Engineer: The target is an H(+)-transporting two-sector ATPase from Pentapetalae, possibly one domain of it: MVEEQIMTIYTGTKGCLNSLEIGQVRKFLVELCTYLKTNKPQFQEIISSTKTFTEEAEALLKEAIQEQMDRFLLHEQA

The starting antibody Fv is: VH: QVQLQQPGTELVKPGASVKLSCKASGYIFTMFPMHWVKQRPGQGLEWIGHINPKNGDTNYNEKFKRMATLTVDKSSSTAYMQLSSLTSEDSAVYYCARGNFLDPLSILYWGQGTSVTVSS VL: EIQMTQTTSSLSASLGDRVTISCRASQDIKRYLNWYQQKPDGTVKLLIYYASLLRSGVPSRFSGSGSGTDYSLTISNLEQEDIATYFCQQSYSSPVTFGGGTKLEIK

Modelled complex:
């Protein structure tokens, strides 16, 4: 899926994963993908309808990454 | 559950300094900028500045640059703001607030605020 | 520095009403605008980011709109818990600036 590729590339190139161990990176990206589909369905809708990575889609993704990072750390500590 | 813990009140004499604390928990302290915001009673909000806890880099509102100093202690996950040469105009509630690492001018989670009273 | 103006400082409405709070920027802020709710006890939380995107956990009766210099927050079906002061904030350029706030009261 194009939106998943955009999510993965953006998250990787912005250094969001630098605080995670290699074994955690795949798990984080899988969970982020699920989080976006469940809680921010507008992300896929915008990319599908506009065929572009708009500023609105980027705003949704930035918020999702921040929210997932907080959630991920809580689960990993448990 | 991001939490920012601030003391409730501080009493300060005119001309003195105060160092306000903001203890963070529930997230990686060094990953997110910390903002400080002033609110006088019944008034709007004024941004004082923010600090990057990883390297200590600061960005100040010019209005506060001469009186406010932002620091962090990574080992205790605590942000500090020192206010110098206080007057009655500095009596206010001071909030610490966590930003987003991808959008550092956006403020997401707020502490409860510390009420500073400068009594003559 | 970008000035943020909320011309209405106080607003009174009834439960179930639809209210709209306006915010104007002194220049184009490209929809980098947030809305905050400050409860009477001083508790502050983010409601809306990027002008119209709803923060997770915020009731859907809150919505935001606007572009350029003119923005608004709408509260549909007003509830008692919505008694608060509402601030806009631009996140477009430093220094961060806030609107003067709009205090919402229930009749």
């Amino acid at each position: 899926m194009v939106e998943e590729q955009i999510m993965t590339i953006y998250t990787g190139t912005k250094g969001c994963l630098n605080s995670l161990e290699i074994g955690q990176v795949r798990k984080f990206l899988v969970e982020l993908c699920t989080y976006l589909k469940t809680n921010k369905p507008q992300f896929q809708e915008i990319i599908s309808s506009t065929k572009t990575f708009t500023e609105e889609a980027e705003a949704l993704l930035k918020e999702a990454i921040q929210e997932q990072m907080d959630r991920f750390l809580l689960h990993e500590q448990a | 559950q991001v939490q920012l813990q601030q003391p409730g009140t501080e009493l300060v004499k005119p001309g003195a300094s105060v160092k306000l604390s903001c203890k963070a928990s529930g997230y990686i302290f060094t990953m997110f900028p910390m903002h400080w915001v002033k609110q006088r009673p019944g008034q709007g909000l004024e941004w004082i500045g923010h600090i990057n806890p990883k390297n200590g880099d600061t960005n100040y509102n010019e209005k506060f640059k001469r009186m406010a100093t932002l620091t962090v202690d990574k080992s205790s996950s605590t942000a500090y703001m020192q206010l110098s040469s206080l007057t009655s105009e500095d009596s206010a509630v001071y909030y610490c607030a966590r930003g987003n690492f991808l959008d550092p001018l956006s403020i997401l989670y707020w502490g409860q605020g510390t009420s500073v009273t400068v009594s003559s | 520095e970008i000035q943020m103006t909320q011309t209405t400082s106080s607003l009174s409405a009834s439960l179930g009403d639809r209210v709209t709070i306006s915010c104007r920027a002194s220049q184009d802020i490209k929809r980098y605008l947030n809305w905050y709710q400050q409860k009477p006890d001083g508790t502050v939380k983010l409601l809306i980011y990027y002008a119209s995107l709803l923060r997770s956990g915020v009731p859907s009766r809150f919505s935001g709109s606007g572009s350029g210099t003119d923005y608004s927050l709408t509260i549909s079906n007003l509830e008692q818990e919505d008694i608060a002061t509402y601030f806009c904030q631009q996140s477009y350029s430093s220094p961060v600036t806030f609107g003067g706030g709009t205090k919402l009261e229930i009749k």

What is the site like?

Analyst: It is mostly helical. The light chain faces an acidic stretch including target E55, E56 and E63, while the heavy chain covers C16, I65, Q66, M69 and D70. All structures and outcomes here are computed, not measured. Numbering is sequential along each chain; antibody residues are marked heavy or light, and unmarked ones are the target's.

Engineer: Heavy I28 touches L73, and heavy F101 touches C16 and I65. Does heavy I28Y/F101L enhance affinity, reduce it, or neither?

Analyst: It is predicted neutral, so the start remains the reference. The tyrosine adds Q77. The leucine trades I65 for M69 and hydrogen-bonds to Q66 through its backbone, suggesting another hydrophobic residue can serve here.

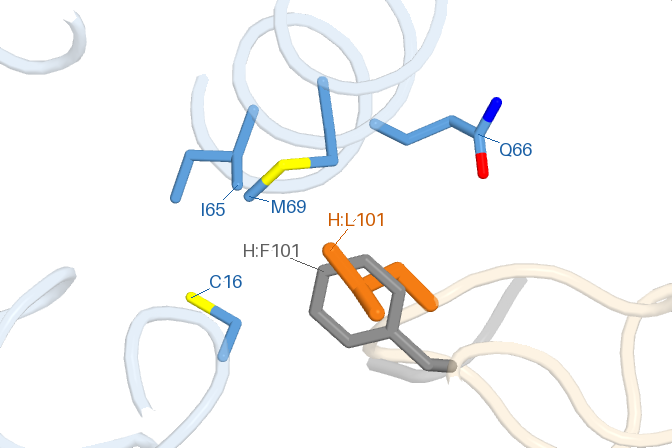
Heavy F101L, with the old side chain gray, the new orange, and target C16, I65, Q66 and M69 blue. Only one of the repeated predictions is pictured each time, with dashes for its possible hydrogen bonds; a bond that most other predictions lack is treated as absent in the text.

Engineer: Heavy N100, also in CDR-H3, rests against Q66. Would heavy N100Q/F101S hurt binding?

Analyst: Yes, it's predicted to hurt. Glutamine still meets Q66, but serine loses C16 and I65. Lost hydrophobic packing is a plausible cause, though the replacements aren't separated.

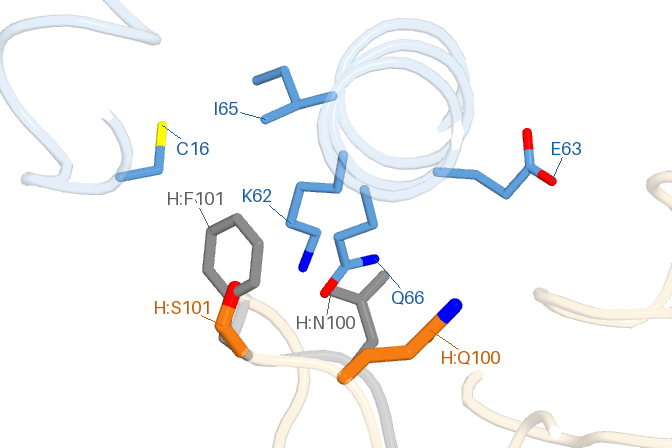
Heavy N100Q/F101S with target C16, I65 and Q66.

Engineer: Heavy F32 in CDR-H1 lies against Q66. How would you describe the impact of heavy F32N?

Analyst: Positive in the predictions, and it becomes the reference. Asparagine hydrogen-bonds to Q66, as does the heavy F101 backbone, while heavy R98 stops doing so. The target's amide probably prefers a polar partner to a ring.

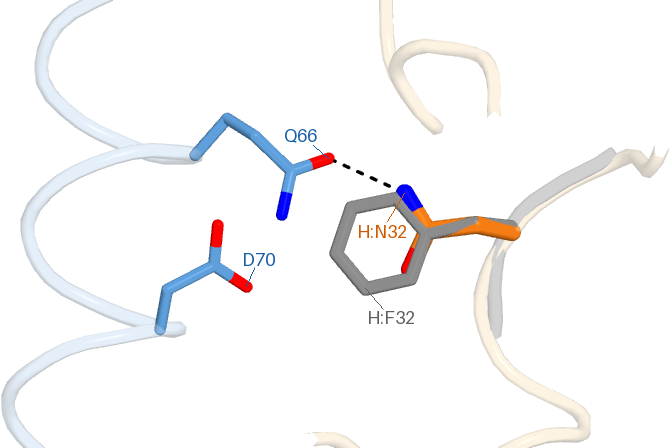
Heavy F32N with target Q66 and D70.

Engineer: Light Y32 grazes E55, and light S56 hydrogen-bonds to Y35 and E67. Classify light Y32R/S56R.

Analyst: Neutral for predicted affinity. Light R32 forms a salt bridge with E55, while light R56 leans on Y35 and bonds to N39 instead. Gains and losses may cancel.

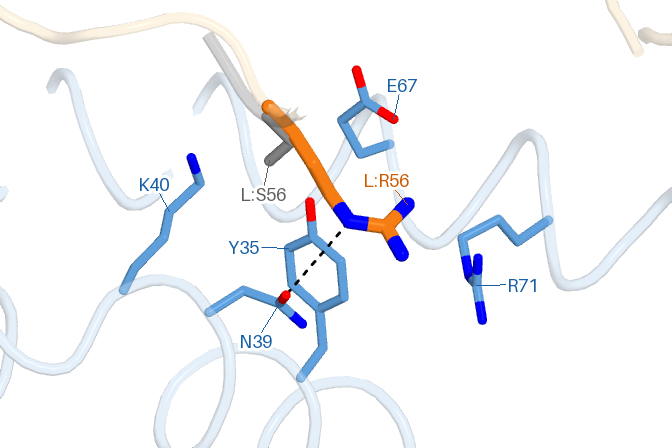
Light S56R with target Y35, N39 and E67.

Engineer: Heavy L102 nestles among K14, C16, K62 and I65. Light Y50 covers E55, E56 and A59, hydrogen-bonding to E55. Would heavy L102R/light Y50K hurt?

Analyst: Yes, it's predicted to hurt badly. No reliable bound arrangement emerges, so new contacts can't be read. Adding charge at two packing positions may be the problem.

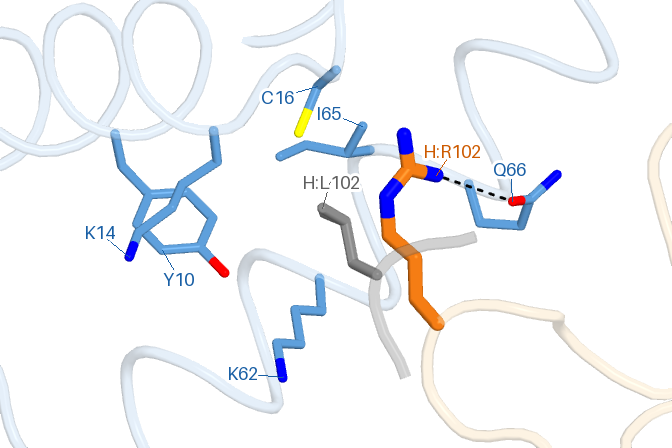
Heavy L102R with target K14, C16, K62 and I65.

Engineer: What is the impact of light Y50F, which removes the hydroxyl near E55?

Analyst: Negligible, the predictions suggest. The hydrogen bond goes, but the ring still covers all three residues, so that bond seems dispensable.

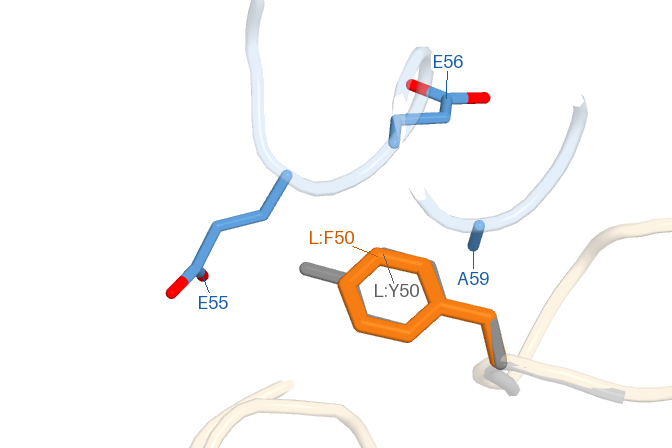
Light Y50F with target E55, E56 and A59.

Engineer: Classify heavy L102K, replacing the leucine beside C16 and I65.

Analyst: Affinity-reducing, as modelled. Lysine keeps C16 and K62 and bonds to the K14 backbone, but loses I65. A positive charge probably fits poorly in a greasy patch flanked by lysines.

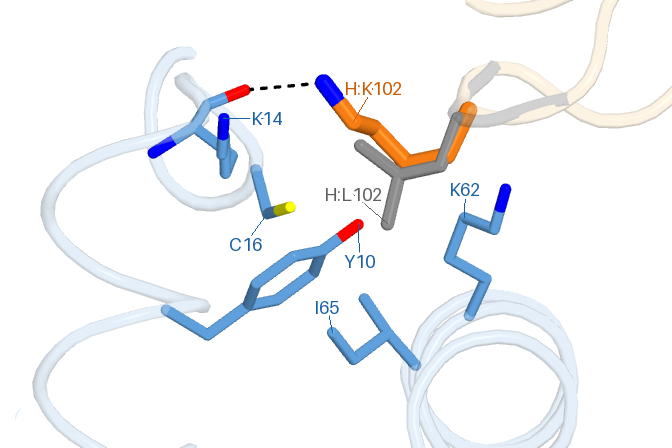
Heavy L102K with target K14, C16, K62 and I65.

Engineer: Would heavy L102N/light Y50I, at those same two packing positions, weaken binding?

Analyst: Yes, a large loss is predicted. Asparagine retains only K14, and isoleucine only A59. Both patches thin out, which new contacts elsewhere apparently can't offset.

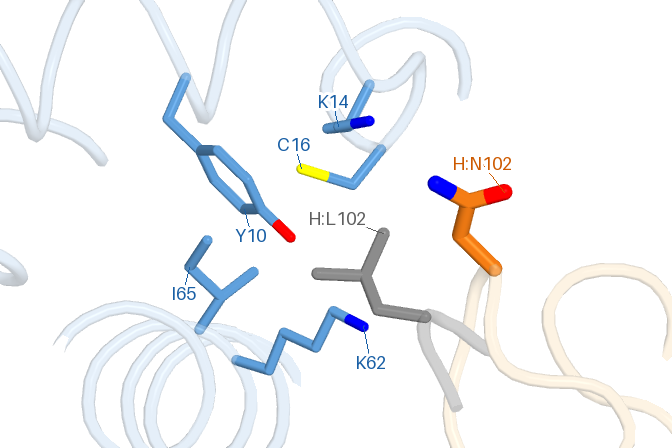
Heavy L102N with target K14, C16, K62 and I65.

Engineer: What about light Y50W/S56R, changing the ring over E55 and the serine bonded to Y35 and E67?

Analyst: The expected impact is negligible. Tryptophan preserves the packing, suggesting various aromatics suit. Arginine again reaches Y35 and N39, though close to the like-charged R71.

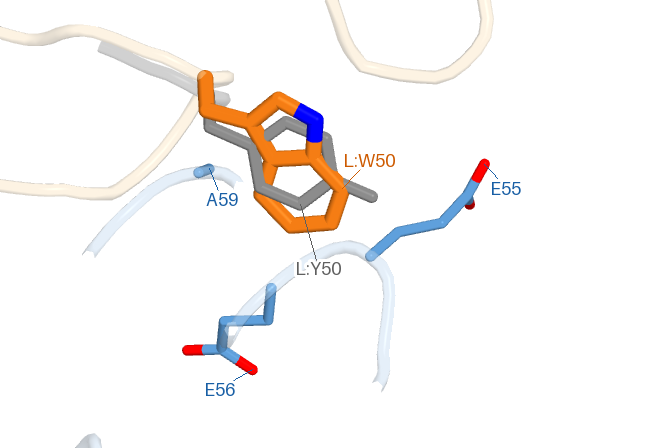
Light Y50W with target E55, E56 and A59.

Engineer: Heavy F101 now contacts C16, I65, Q66 and M69; light L53 contacts E56, A59 and L60. Classify heavy F101H/light L53A.

Analyst: It is predicted to reduce affinity. Histidine keeps just the backbone bond to Q66, and alanine hardly reaches L60. Either loss of nonpolar contact could be responsible.

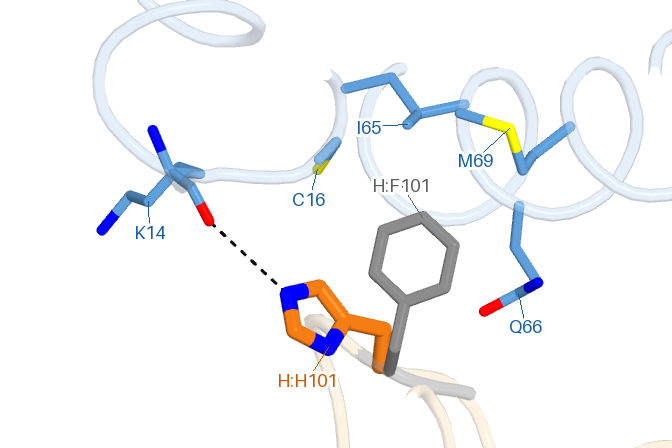
Heavy F101H with target C16, I65, Q66 and M69.

Engineer: Would light Y50N, replacing the ring across E55, E56 and A59, hurt?

Analyst: Yes, weaker binding is expected. Only the A59 contact survives. Since phenylalanine and tryptophan are tolerated, broad aromatic coverage seems to be what matters.

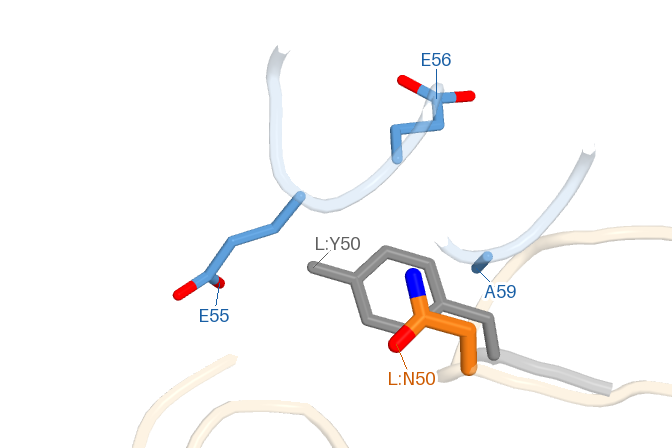
Light Y50N with target E55, E56 and A59.

Engineer: Light Y49, in the framework, hydrogen-bonds to K40 and touches E63. How does light Y49W affect binding?

Analyst: The predicted impact is strongly negative. Tryptophan loses K40, yet touches A59, L60 and E63 and bonds to E63. Those contacts don't explain so large a drop; its bulk may be hard to accommodate.

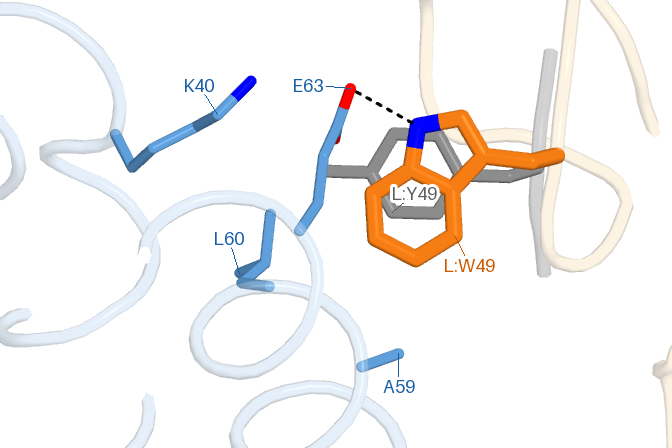
Light Y49W with target K40, A59, L60 and E63.

Engineer: Heavy F101 sits on C16, I65, Q66 and M69, while light S94 in CDR-L3 has no lasting target contact. Classify heavy F101M/light S94L.

Analyst: Affinity-enhancing by prediction, and both replacements join the reference. Methionine keeps those contacts and the backbone bond to Q66; light L94 still has no steady partner. A flexible hydrophobic chain may fit better, but no variant isolates either replacement.

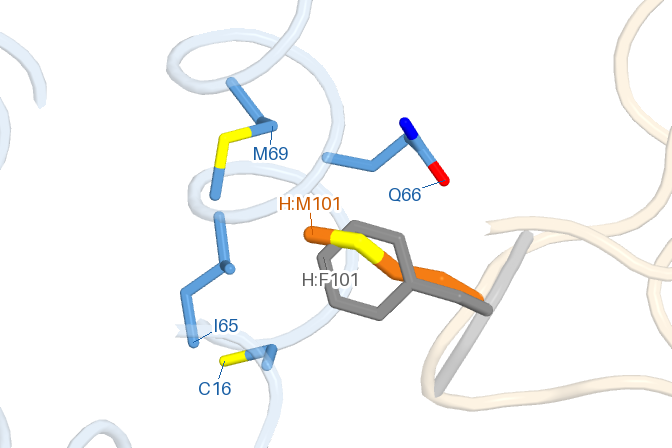
Heavy F101M with target C16, I65, Q66 and M69.

Engineer: Heavy R98 forms a salt bridge with D70, and light Y32 skims E55. Would heavy R98H/light Y32F hurt?

Analyst: Yes, it's predicted to hurt greatly. Histidine only brushes Q66, phenylalanine makes no stable contact, and heavy D103 loses its bridge to K62. Losing the D70 pairing is my main suspect, though it isn't isolated.

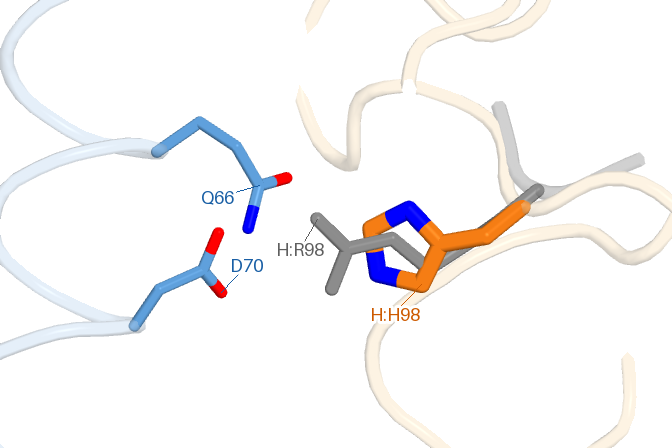
Heavy R98H with target Q66 and D70.

Engineer: Heavy G99 scarcely meets Q66, and heavy D103 pairs with K62. What is the impact of heavy G99F/D103Q?

Analyst: Negative, as computed. Phenylalanine gains no contact. Glutamine touches K62 and bonds to the A59 backbone, without the salt bridge. Either lost charge or added bulk in the loop could account for it.

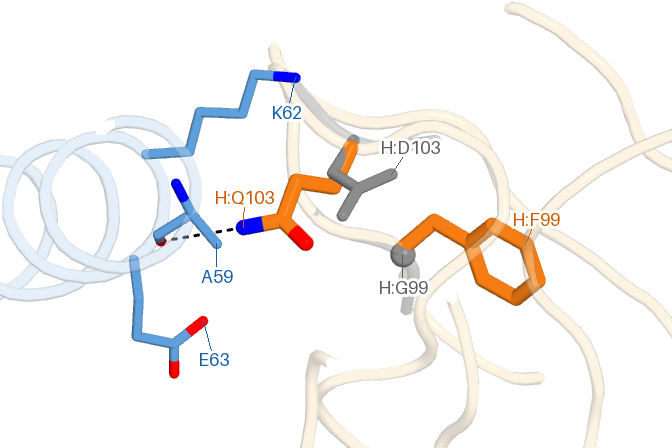
Heavy G99F/D103Q with target A59, K62 and E63.

Engineer: Heavy L108 rests on Q66. Classify heavy L108D.

Analyst: Predicted neutral. Aspartate barely reaches Q66, while heavy R98 now lies against it, so the leucine's contact seems expendable.

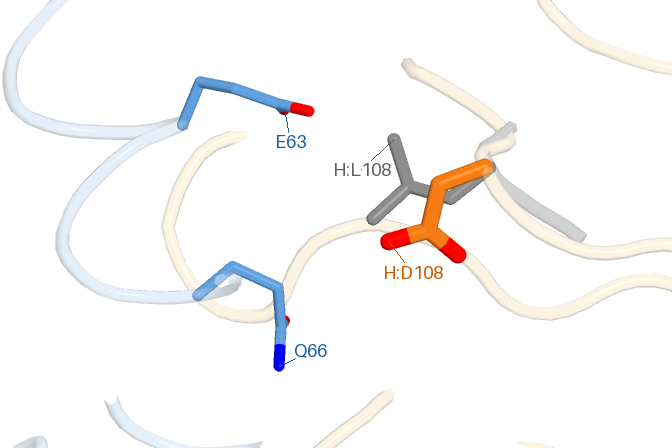
Heavy L108D with target E63 and Q66.

Engineer: Would heavy L108F/light Y32R hurt, changing that leucine on Q66 and the tyrosine at the edge of E55?

Analyst: No, no real effect is expected. Phenylalanine shifts to E63 and arginine bridges to E55, while heavy D103 lets go of K62. These exchanges may balance.

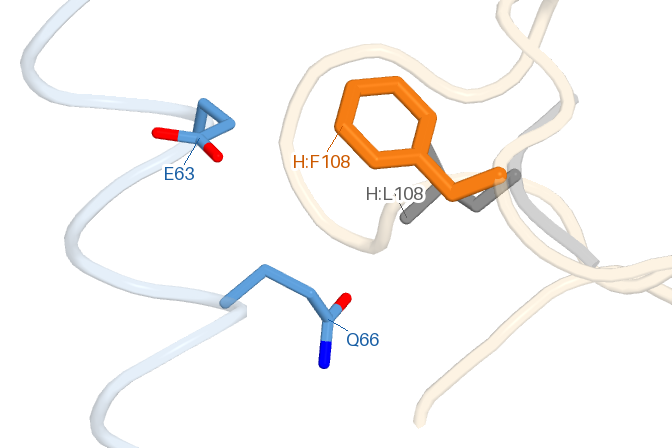
Heavy L108F with target E63 and Q66.

Engineer: Which design comes out best?

Analyst: The one carrying heavy F32N/F101M and light S94L, predicted to bind far better than the start: VH: QVQLQQPGTELVKPGASVKLSCKASGYIFTMNPMHWVKQRPGQGLEWIGHINPKNGDTNYNEKFKRMATLTVDKSSSTAYMQLSSLTSEDSAVYYCARGNMLDPLSILYWGQGTSVTVSS VL: EIQMTQTTSSLSASLGDRVTISCRASQDIKRYLNWYQQKPDGTVKLLIYYASLLRSGVPSRFSGSGSGTDYSLTISNLEQEDIATYFCQQSYSLPVTFGGGTKLEIK

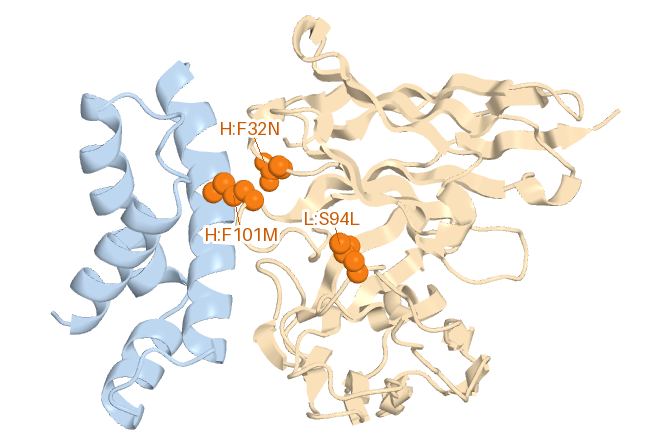
The final complex, with the target pale blue, the antibody pale orange and the changed side chains as orange spheres.

Engineer: What does this target want from a binder?

Analyst: The predictions favor hydrophobic side chains over C16, I65 and M69: methionine at heavy 101, with phenylalanine or leucine workable, and leucine at heavy 102. Alongside, they favor asparagine at heavy 32 for Q66 and arginine at heavy 98 for D70. Keeping heavy G99 and D103 looks prudent, although the K62 bridge can apparently be traded.

On the light chain, they favor an aromatic at 50, tyrosine over tryptophan at 49, and possibly leucine at 53. Heavy 108 and light 56 look tolerant. They argue against polar or positively charged replacements on the hydrophobic patch, and against removing the ring at light 50.